User: The target is a Staphylococcus phage envelope protein: MKFTKFNLKQALNSEVSTADFPETLKKIRECSVAKYVYDVKKGIYTFTNQDGDEIHIEGNSTSIIIPRHVDKTAFNEVLQASRAGEFTFDEFCNRAASFGIASWLVDLIHFNTTYFSKSGDVVKIVEIPKN

The starting nanobody, numbered sequentially like the target, is: QVQLVESGGGLVQAGDSLTLSCAASGRTSSIHYMGWFRQHPGKEREFVASISTGTGKTYYADSVKGRFTISRDDVKNMVYLQMNSLKPEDTAVYYCAALVVSFDDGGLKPRNYWGQGTQVTVSS

Here is the predicted structure of the unmutated complex.
Amino acid sequence: MKFTKFNLKQALNSEVSTADFPETLKKIRECSVAKYVYDVKKGIYTFTNQDGDEIHIEGNSTSIIIPRHVDKTAFNEVLQASRAGEFTFDEFCNRAASFGIASWLVDLIHFNTTYFSKSGDVVKIVEIPKN
Amino acid sequence: QVQLVESGGGLVQAGDSLTLSCAASGRTSSIHYMGWFRQHPGKEREFVASISTGTGKTYYADSVKGRFTISRDDVKNMVYLQMNSLKPEDTAVYYCAALVVSFDDGGLKPRNYWGQGTQVTVSS
Repeated sequence: MKFTKFNLKQALNSEVSTADFPETLKKIRECSVAKYVYDVKKGIYTFTNQDGDEIHIEGNSTSIIIPRHVDKTAFNEVLQASRAGEFTFDEFCNRAASFGIASWLVDLIHFNTTYFSKSGDVVKIVEIPKN
Repeated sequence: QVQLVESGGGLVQAGDSLTLSCAASGRTSSIHYMGWFRQHPGKEREFVASISTGTGKTYYADSVKGRFTISRDDVKNMVYLQMNSLKPEDTAVYYCAALVVSFDDGGLKPRNYWGQGTQVTVSS
């Protein structure tokens, strides 16, 4: 599929719960995405292809004030619940924000997600199953 | 803010070996991955190999796995690609790449930096 805003919105709109994340990522990768960042405060996706072209897509911003201190134990519990499908994407973002997560980088070359604090520190790296 | 300089390309015969080198300079502390991509004539760049600067984990495209080995010298900010059992289909311009993840007032900014490329030609 082509690297276009329309195709990426279609991929994102197919997600019902956070349990759908692996299938959503497959659809995003099929749009020629190499990586993307989600900014929790702004509610913005920034998708990048291998040529460095960028597409910005707006989600829902959060009113949560992201603490500088990261509660990694609580965030790990949020991740486990997310995999079990307990959240919508917006609910996950709000929970992650409340525990100090400000953004994440989804890397579709290396098949992982890196979660970052408000100060830009790596909090956690999670593997994505390769299809 | 990051400069990458490749070396080691050239013309070789099928079955030969080559080592590519890449030196990184500038703001190298924010580099998350260093590696190699290649571009065949008329094709998009494709991933070849990379190494995580944080964990040392290595990654390979299926087409090169078992033949190519990536390694890194953290002190010198060098990455090496040992290419063994070269085939004519390995003919390409090889680009050193660094994924830099920076943070500023606009948030998290992942950016790839590229070298100028080095030609590898494998004749049959």

Reply: Every structure and binding outcome here is predicted, not measured.

User: Binder Gly106 in CDR3 makes a backbone hydrogen bond to target Lys42. If we introduce p.Gly106Pro, should we expect the binder to improve?

Reply: No, expect a steep decline. No reliable binding pose emerges. Proline restricts the backbone and lacks an amide hydrogen, so it probably prevents a loop shape that glycine allows.

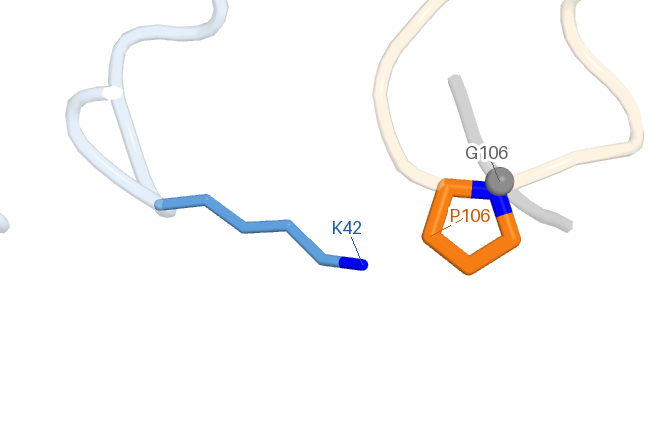
The p.Gly106Pro site beside target Lys42, with the old residue gray, the new one orange and the target blue. These views use one predicted model apiece and draw its polar contacts as dashes; the description keeps to bonds found in a majority of the models.

User: Binder Pro110 in CDR3 rests against target Lys35, Val37 and Leu105. Is p.Pro110Phe bad news for binding?

Reply: Yes, predicted binding suffers badly. The binder cannot be placed with confidence, perhaps because an aromatic ring is too bulky to sit so close to the target's strands.

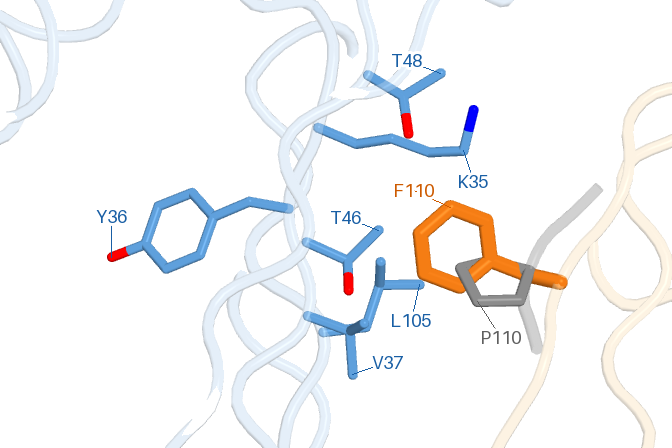
The p.Pro110Phe site with target Lys35, Val37 and Leu105.

User: Binder Phe103 in CDR3 lies against target Ser119 and Gly120, and binder Pro110 against those strands. Does p.Phe103Leu/p.Pro110Phe impair binding?

Reply: Yes, predicted binding is severely impaired, again without a dependable pose. Since p.Pro110Phe does that alone, this says little about the leucine. The starting nanobody remains the parent.

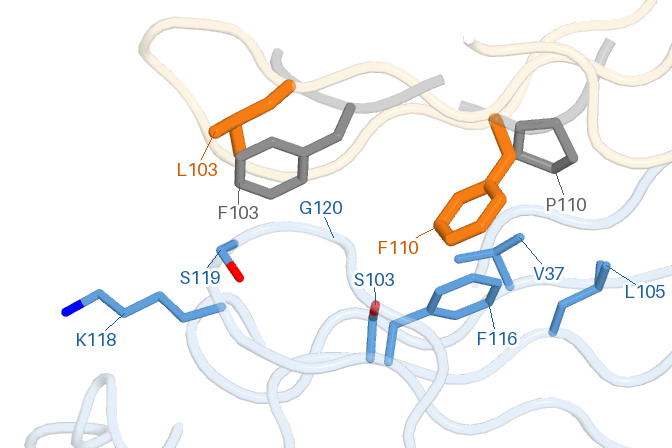
The p.Phe103Leu/p.Pro110Phe sites with target Val37, Leu105, Ser119 and Gly120.

User: If we introduce p.Pro110Ala at that same contact with target Lys35, Val37 and Leu105, should we expect improvement?

Reply: Yes, improvement is expected, and this design becomes the parent. Alanine keeps target Lys35 and Leu105 but gives up Val37, while binder Leu108 gains contact with target Trp104. A smaller, less constrained residue may let the loop settle more comfortably.

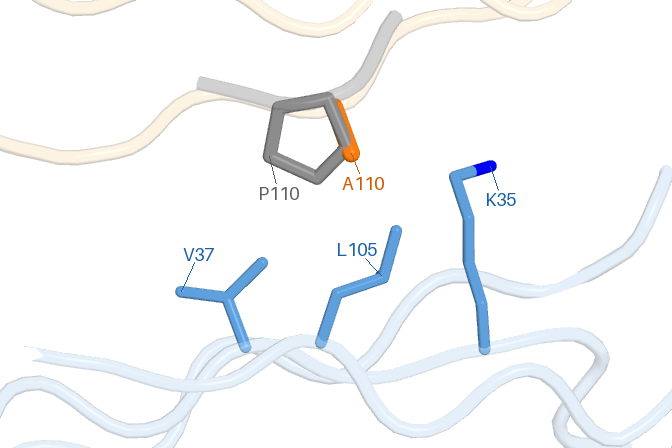
The p.Pro110Ala site with target Lys35, Val37 and Leu105.

User: Binder Gly107 in CDR3 only grazes target Asp39. Is p.Gly107Lys bad news?

Reply: Yes, modelled binding suffers. The lysine lands near target Lys42, and binder Gly106 loses its backbone hydrogen bond to that residue. Repulsion between the positive charges is a likely cause.

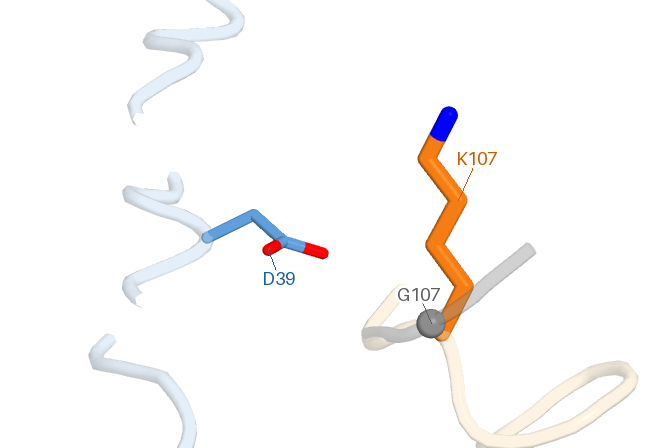
The p.Gly107Lys site with target Asp39.

User: In CDR3, binder Val101 contacts target Phe116, and binder Arg111 just brushes target Lys35. Does p.Val101Phe/p.Arg111Gly impair binding?

Reply: Yes, predicted binding is impaired. The phenylalanine reaches target Leu105 as well as Phe116, and the glycine still brushes Lys35. Binder framework residues Arg45 and Phe47 gain backbone hydrogen bonds to target Asp51 and Gln50. However, binder Lys57 loses its salt bridge to target Glu127, and binder Leu108 leaves target Trp104. The binder may be shifting, though neither change can be blamed individually.

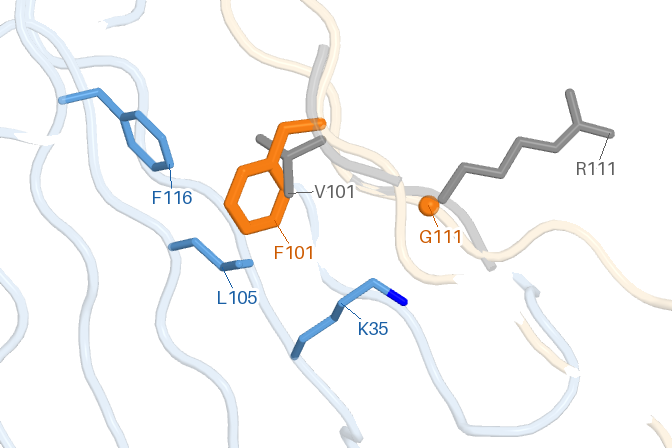
The p.Val101Phe/p.Arg111Gly sites with target Lys35, Leu105 and Phe116.

User: Back to binder Gly107, which skims target Asp39. Should we expect p.Gly107Val to improve the binder?

Reply: No, expect no meaningful difference, so the parent stays. Valine lightly touches target Lys42, and binder Gly106 again loses its hydrogen bond. That loss seems tolerable here, which points to charge as the lysine's problem.

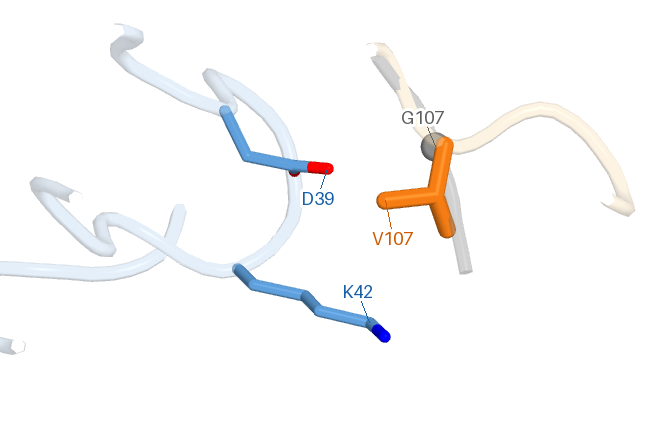
The p.Gly107Val site with target Asp39 and Lys42.

User: Binder His32 in CDR1 leans on target Phe116, and the parent's Phe103 meets target Phe116 and Gly120. Is p.His32Tyr/p.Phe103Tyr bad news?

Reply: No, the prediction is neutral, and neither change is kept. Binder Tyr32 still meets target Phe116, while binder Tyr103 lies along target Lys118, Ser119 and Gly120. Exchanging one ring for another plausibly preserves comparable packing.

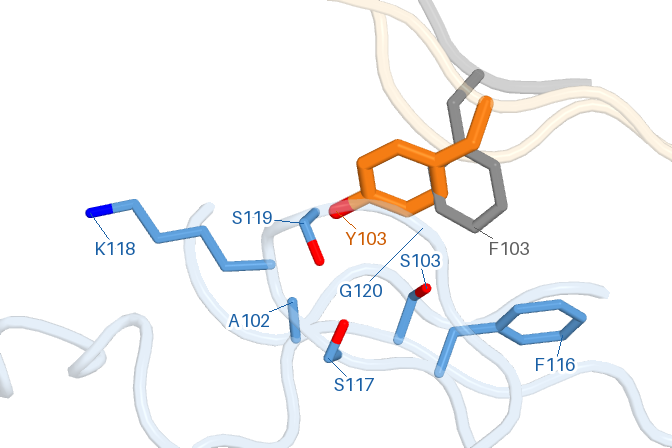
The p.Phe103Tyr site with target Phe116, Lys118, Ser119 and Gly120.

User: With binder Phe103 still against target Phe116 and Gly120, does p.Phe103Leu alone impair binding?

Reply: No, it improves predicted binding and joins p.Pro110Ala in the parent. The leucine sits against target Ser119, while binder Leu108 loses contact with target Ser103 and Trp104. The contacts don't explain the gain, though a smaller, flexible side chain may suit this target loop better than a ring.

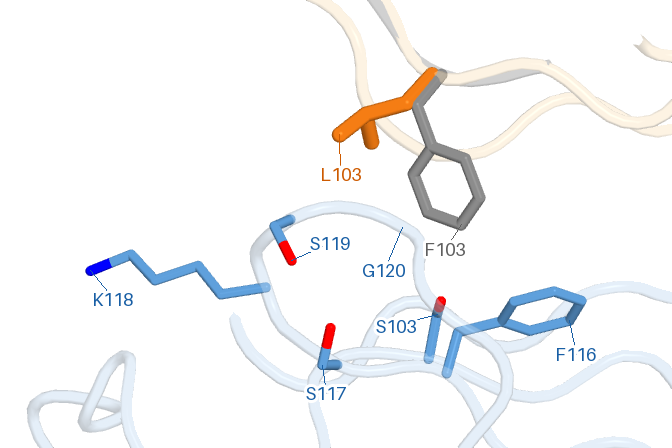
The p.Phe103Leu site with target Phe116, Ser119 and Gly120.

User: Binder Leu108 in CDR3 nestles against target Val37 and Phe116. If we introduce p.Leu108Phe, should we expect improvement?

Reply: No, expect a large decline. The ring meets target Ala102, Ser103, Phe116 and Gly120 but leaves Val37. Binder His32 also loses target Phe116, and binder Ala110 loses target Leu105. The added bulk probably pries neighboring contacts apart.

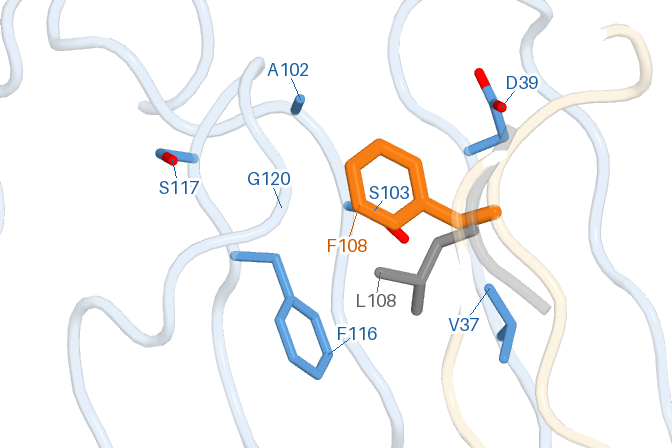
The p.Leu108Phe site with target Val37, Ala102, Ser103 and Phe116.

User: Binder Arg111 makes only glancing contact with target Lys35. Is p.Arg111Tyr bad news?

Reply: Yes, computed binding suffers greatly. The tyrosine finds no consistent partner on the target. Losing so faint a contact doesn't explain the drop; the arginine might instead support the shape of CDR3.

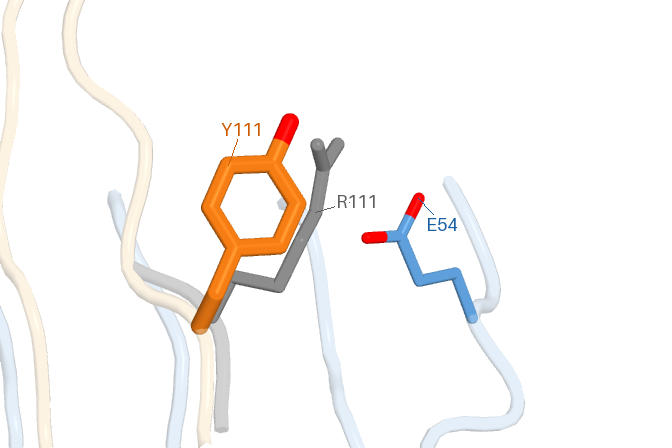
The p.Arg111Tyr site with target Glu54.

User: Binder Leu103 touches target Ser119, and binder Leu108 touches target Val37 and Phe116. Does p.Leu103Thr/p.Leu108Phe impair binding?

Reply: Yes, predicted binding is heavily impaired. The threonine scarcely reaches target Lys118. The phenylalanine makes a backbone hydrogen bond to target Asp39 and contacts Ala102, Ser103, Phe116 and Lys118. Meanwhile, binder His32 loses target Phe116, and binder Ala110 loses target Lys35 and Leu105. This resembles p.Leu108Phe alone, leaving the threonine's effect uncertain.

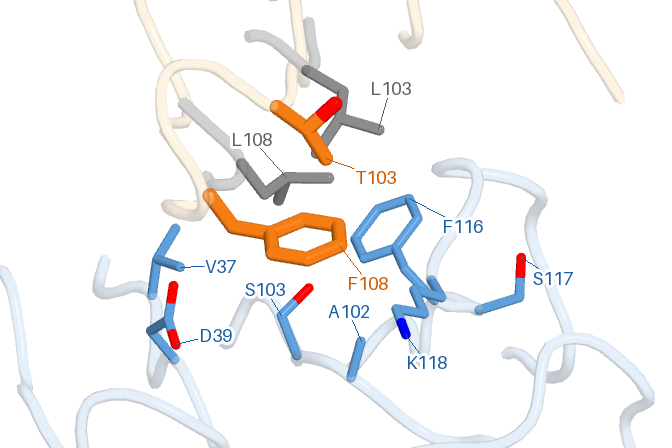
The p.Leu103Thr/p.Leu108Phe sites with target Val37, Asp39, Phe116 and Lys118.

User: Binder Gly54 in CDR2 has no consistent target contact, and binder Asn112 in CDR3 grazes target Lys35. Should we expect improvement from p.Gly54Val/p.Asn112Tyr?

Reply: Yes, improvement is expected, and both changes enter the parent. The valine brushes target Ile125, and the tyrosine lies against target Lys35. Binder Ala110 gains a backbone hydrogen bond to that lysine, and binder Phe37 meets target Ile109. A ring can pack well along lysine's hydrocarbon stem, which may help, but the two changes' contributions cannot be separated.

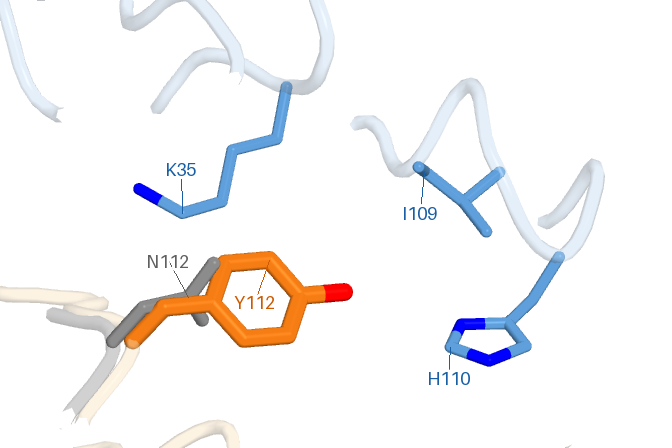
The p.Asn112Tyr site with target Lys35, Ile109 and His110.

User: Binder Ser50 and Tyr59 in CDR2 both contact target His110, the serine also through a hydrogen bond. Is p.Ser50Ile/p.Tyr59Pro bad news?

Reply: Yes, predicted binding suffers sharply, and no trustworthy pose remains. Isoleucine removes the hydrogen-bonding hydroxyl, while proline removes an aromatic ring and may distort the backbone. Either or both could be responsible.

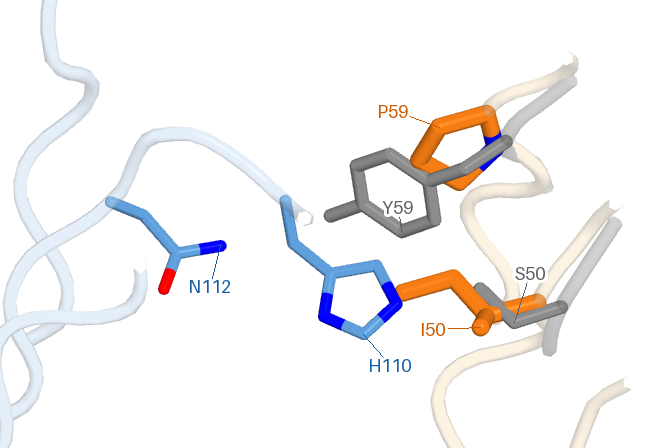
The p.Ser50Ile/p.Tyr59Pro design laid onto the parent's pose, with target His110 and Asn112.

User: Binder Leu103 rests on target Ser119. Does p.Leu103Pro impair binding?

Reply: Yes, modelled binding is strongly impaired. Proline contacts target Gly120 instead, and binder Leu108 regains target Ser103. These modest shifts don't account for the drop, but proline's rigid backbone may strain CDR3.

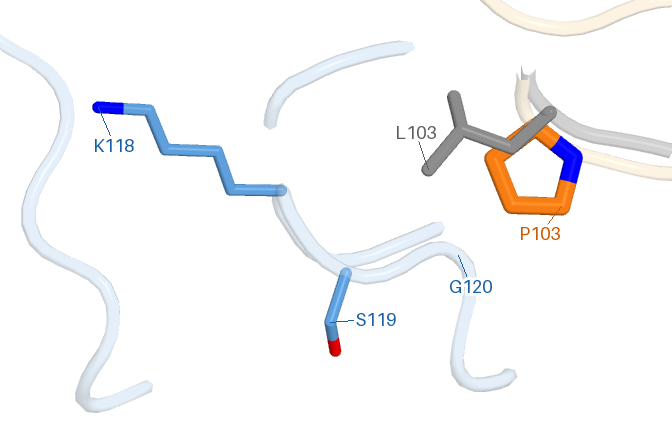
The p.Leu103Pro site with target Lys118, Ser119 and Gly120.

User: Which design is best overall?

Reply: The one carrying p.Gly54Val/p.Phe103Leu/p.Pro110Ala/p.Asn112Tyr. It is predicted to bind far better than the starting nanobody, with a confidently modelled interface.

Its sequence is: QVQLVESGGGLVQAGDSLTLSCAASGRTSSIHYMGWFRQHPGKEREFVASISTVTGKTYYADSVKGRFTISRDDVKNMVYLQMNSLKPEDTAVYYCAALVVSLDDGGLKARYYWGQGTQVTVSS

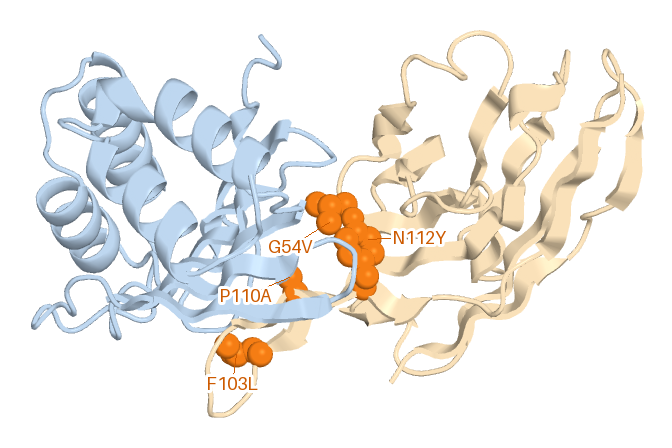
The whole final complex, with the target pale blue, the binder pale orange and side chains that differ from the start as orange spheres.

User: What does this target want from a binder?

Reply: The predictions favor a CDR3 with modestly sized nonpolar side chains: Ala110 against target Lys35 and Leu105, Leu108 against target Val37 and Phe116, and Leu103 against target Ser119. They also favor binder Tyr112 along target Lys35 together with binder Val54, though only the pair is assessed.

The best model keeps several supporting contacts. Binder Tyr33, Ser50 and Tyr59 surround target His110 with rings and a hydrogen bond, and binder Phe37 and Phe47 cover target Ile109. Binder His32 and Val101 meet target Phe116, binder Leu99 meets target Lys35, and binder Lys57 offers a positive charge to target Glu127.

On the binder, the predictions argue against phenylalanine at 108 or 110, proline at 103 or 106, lysine at 107, tyrosine at 111, and the pairs p.Val101Phe/p.Arg111Gly and p.Ser50Ile/p.Tyr59Pro. A side chain that fits without displacing its neighbors appears to matter more than one that touches more of the target.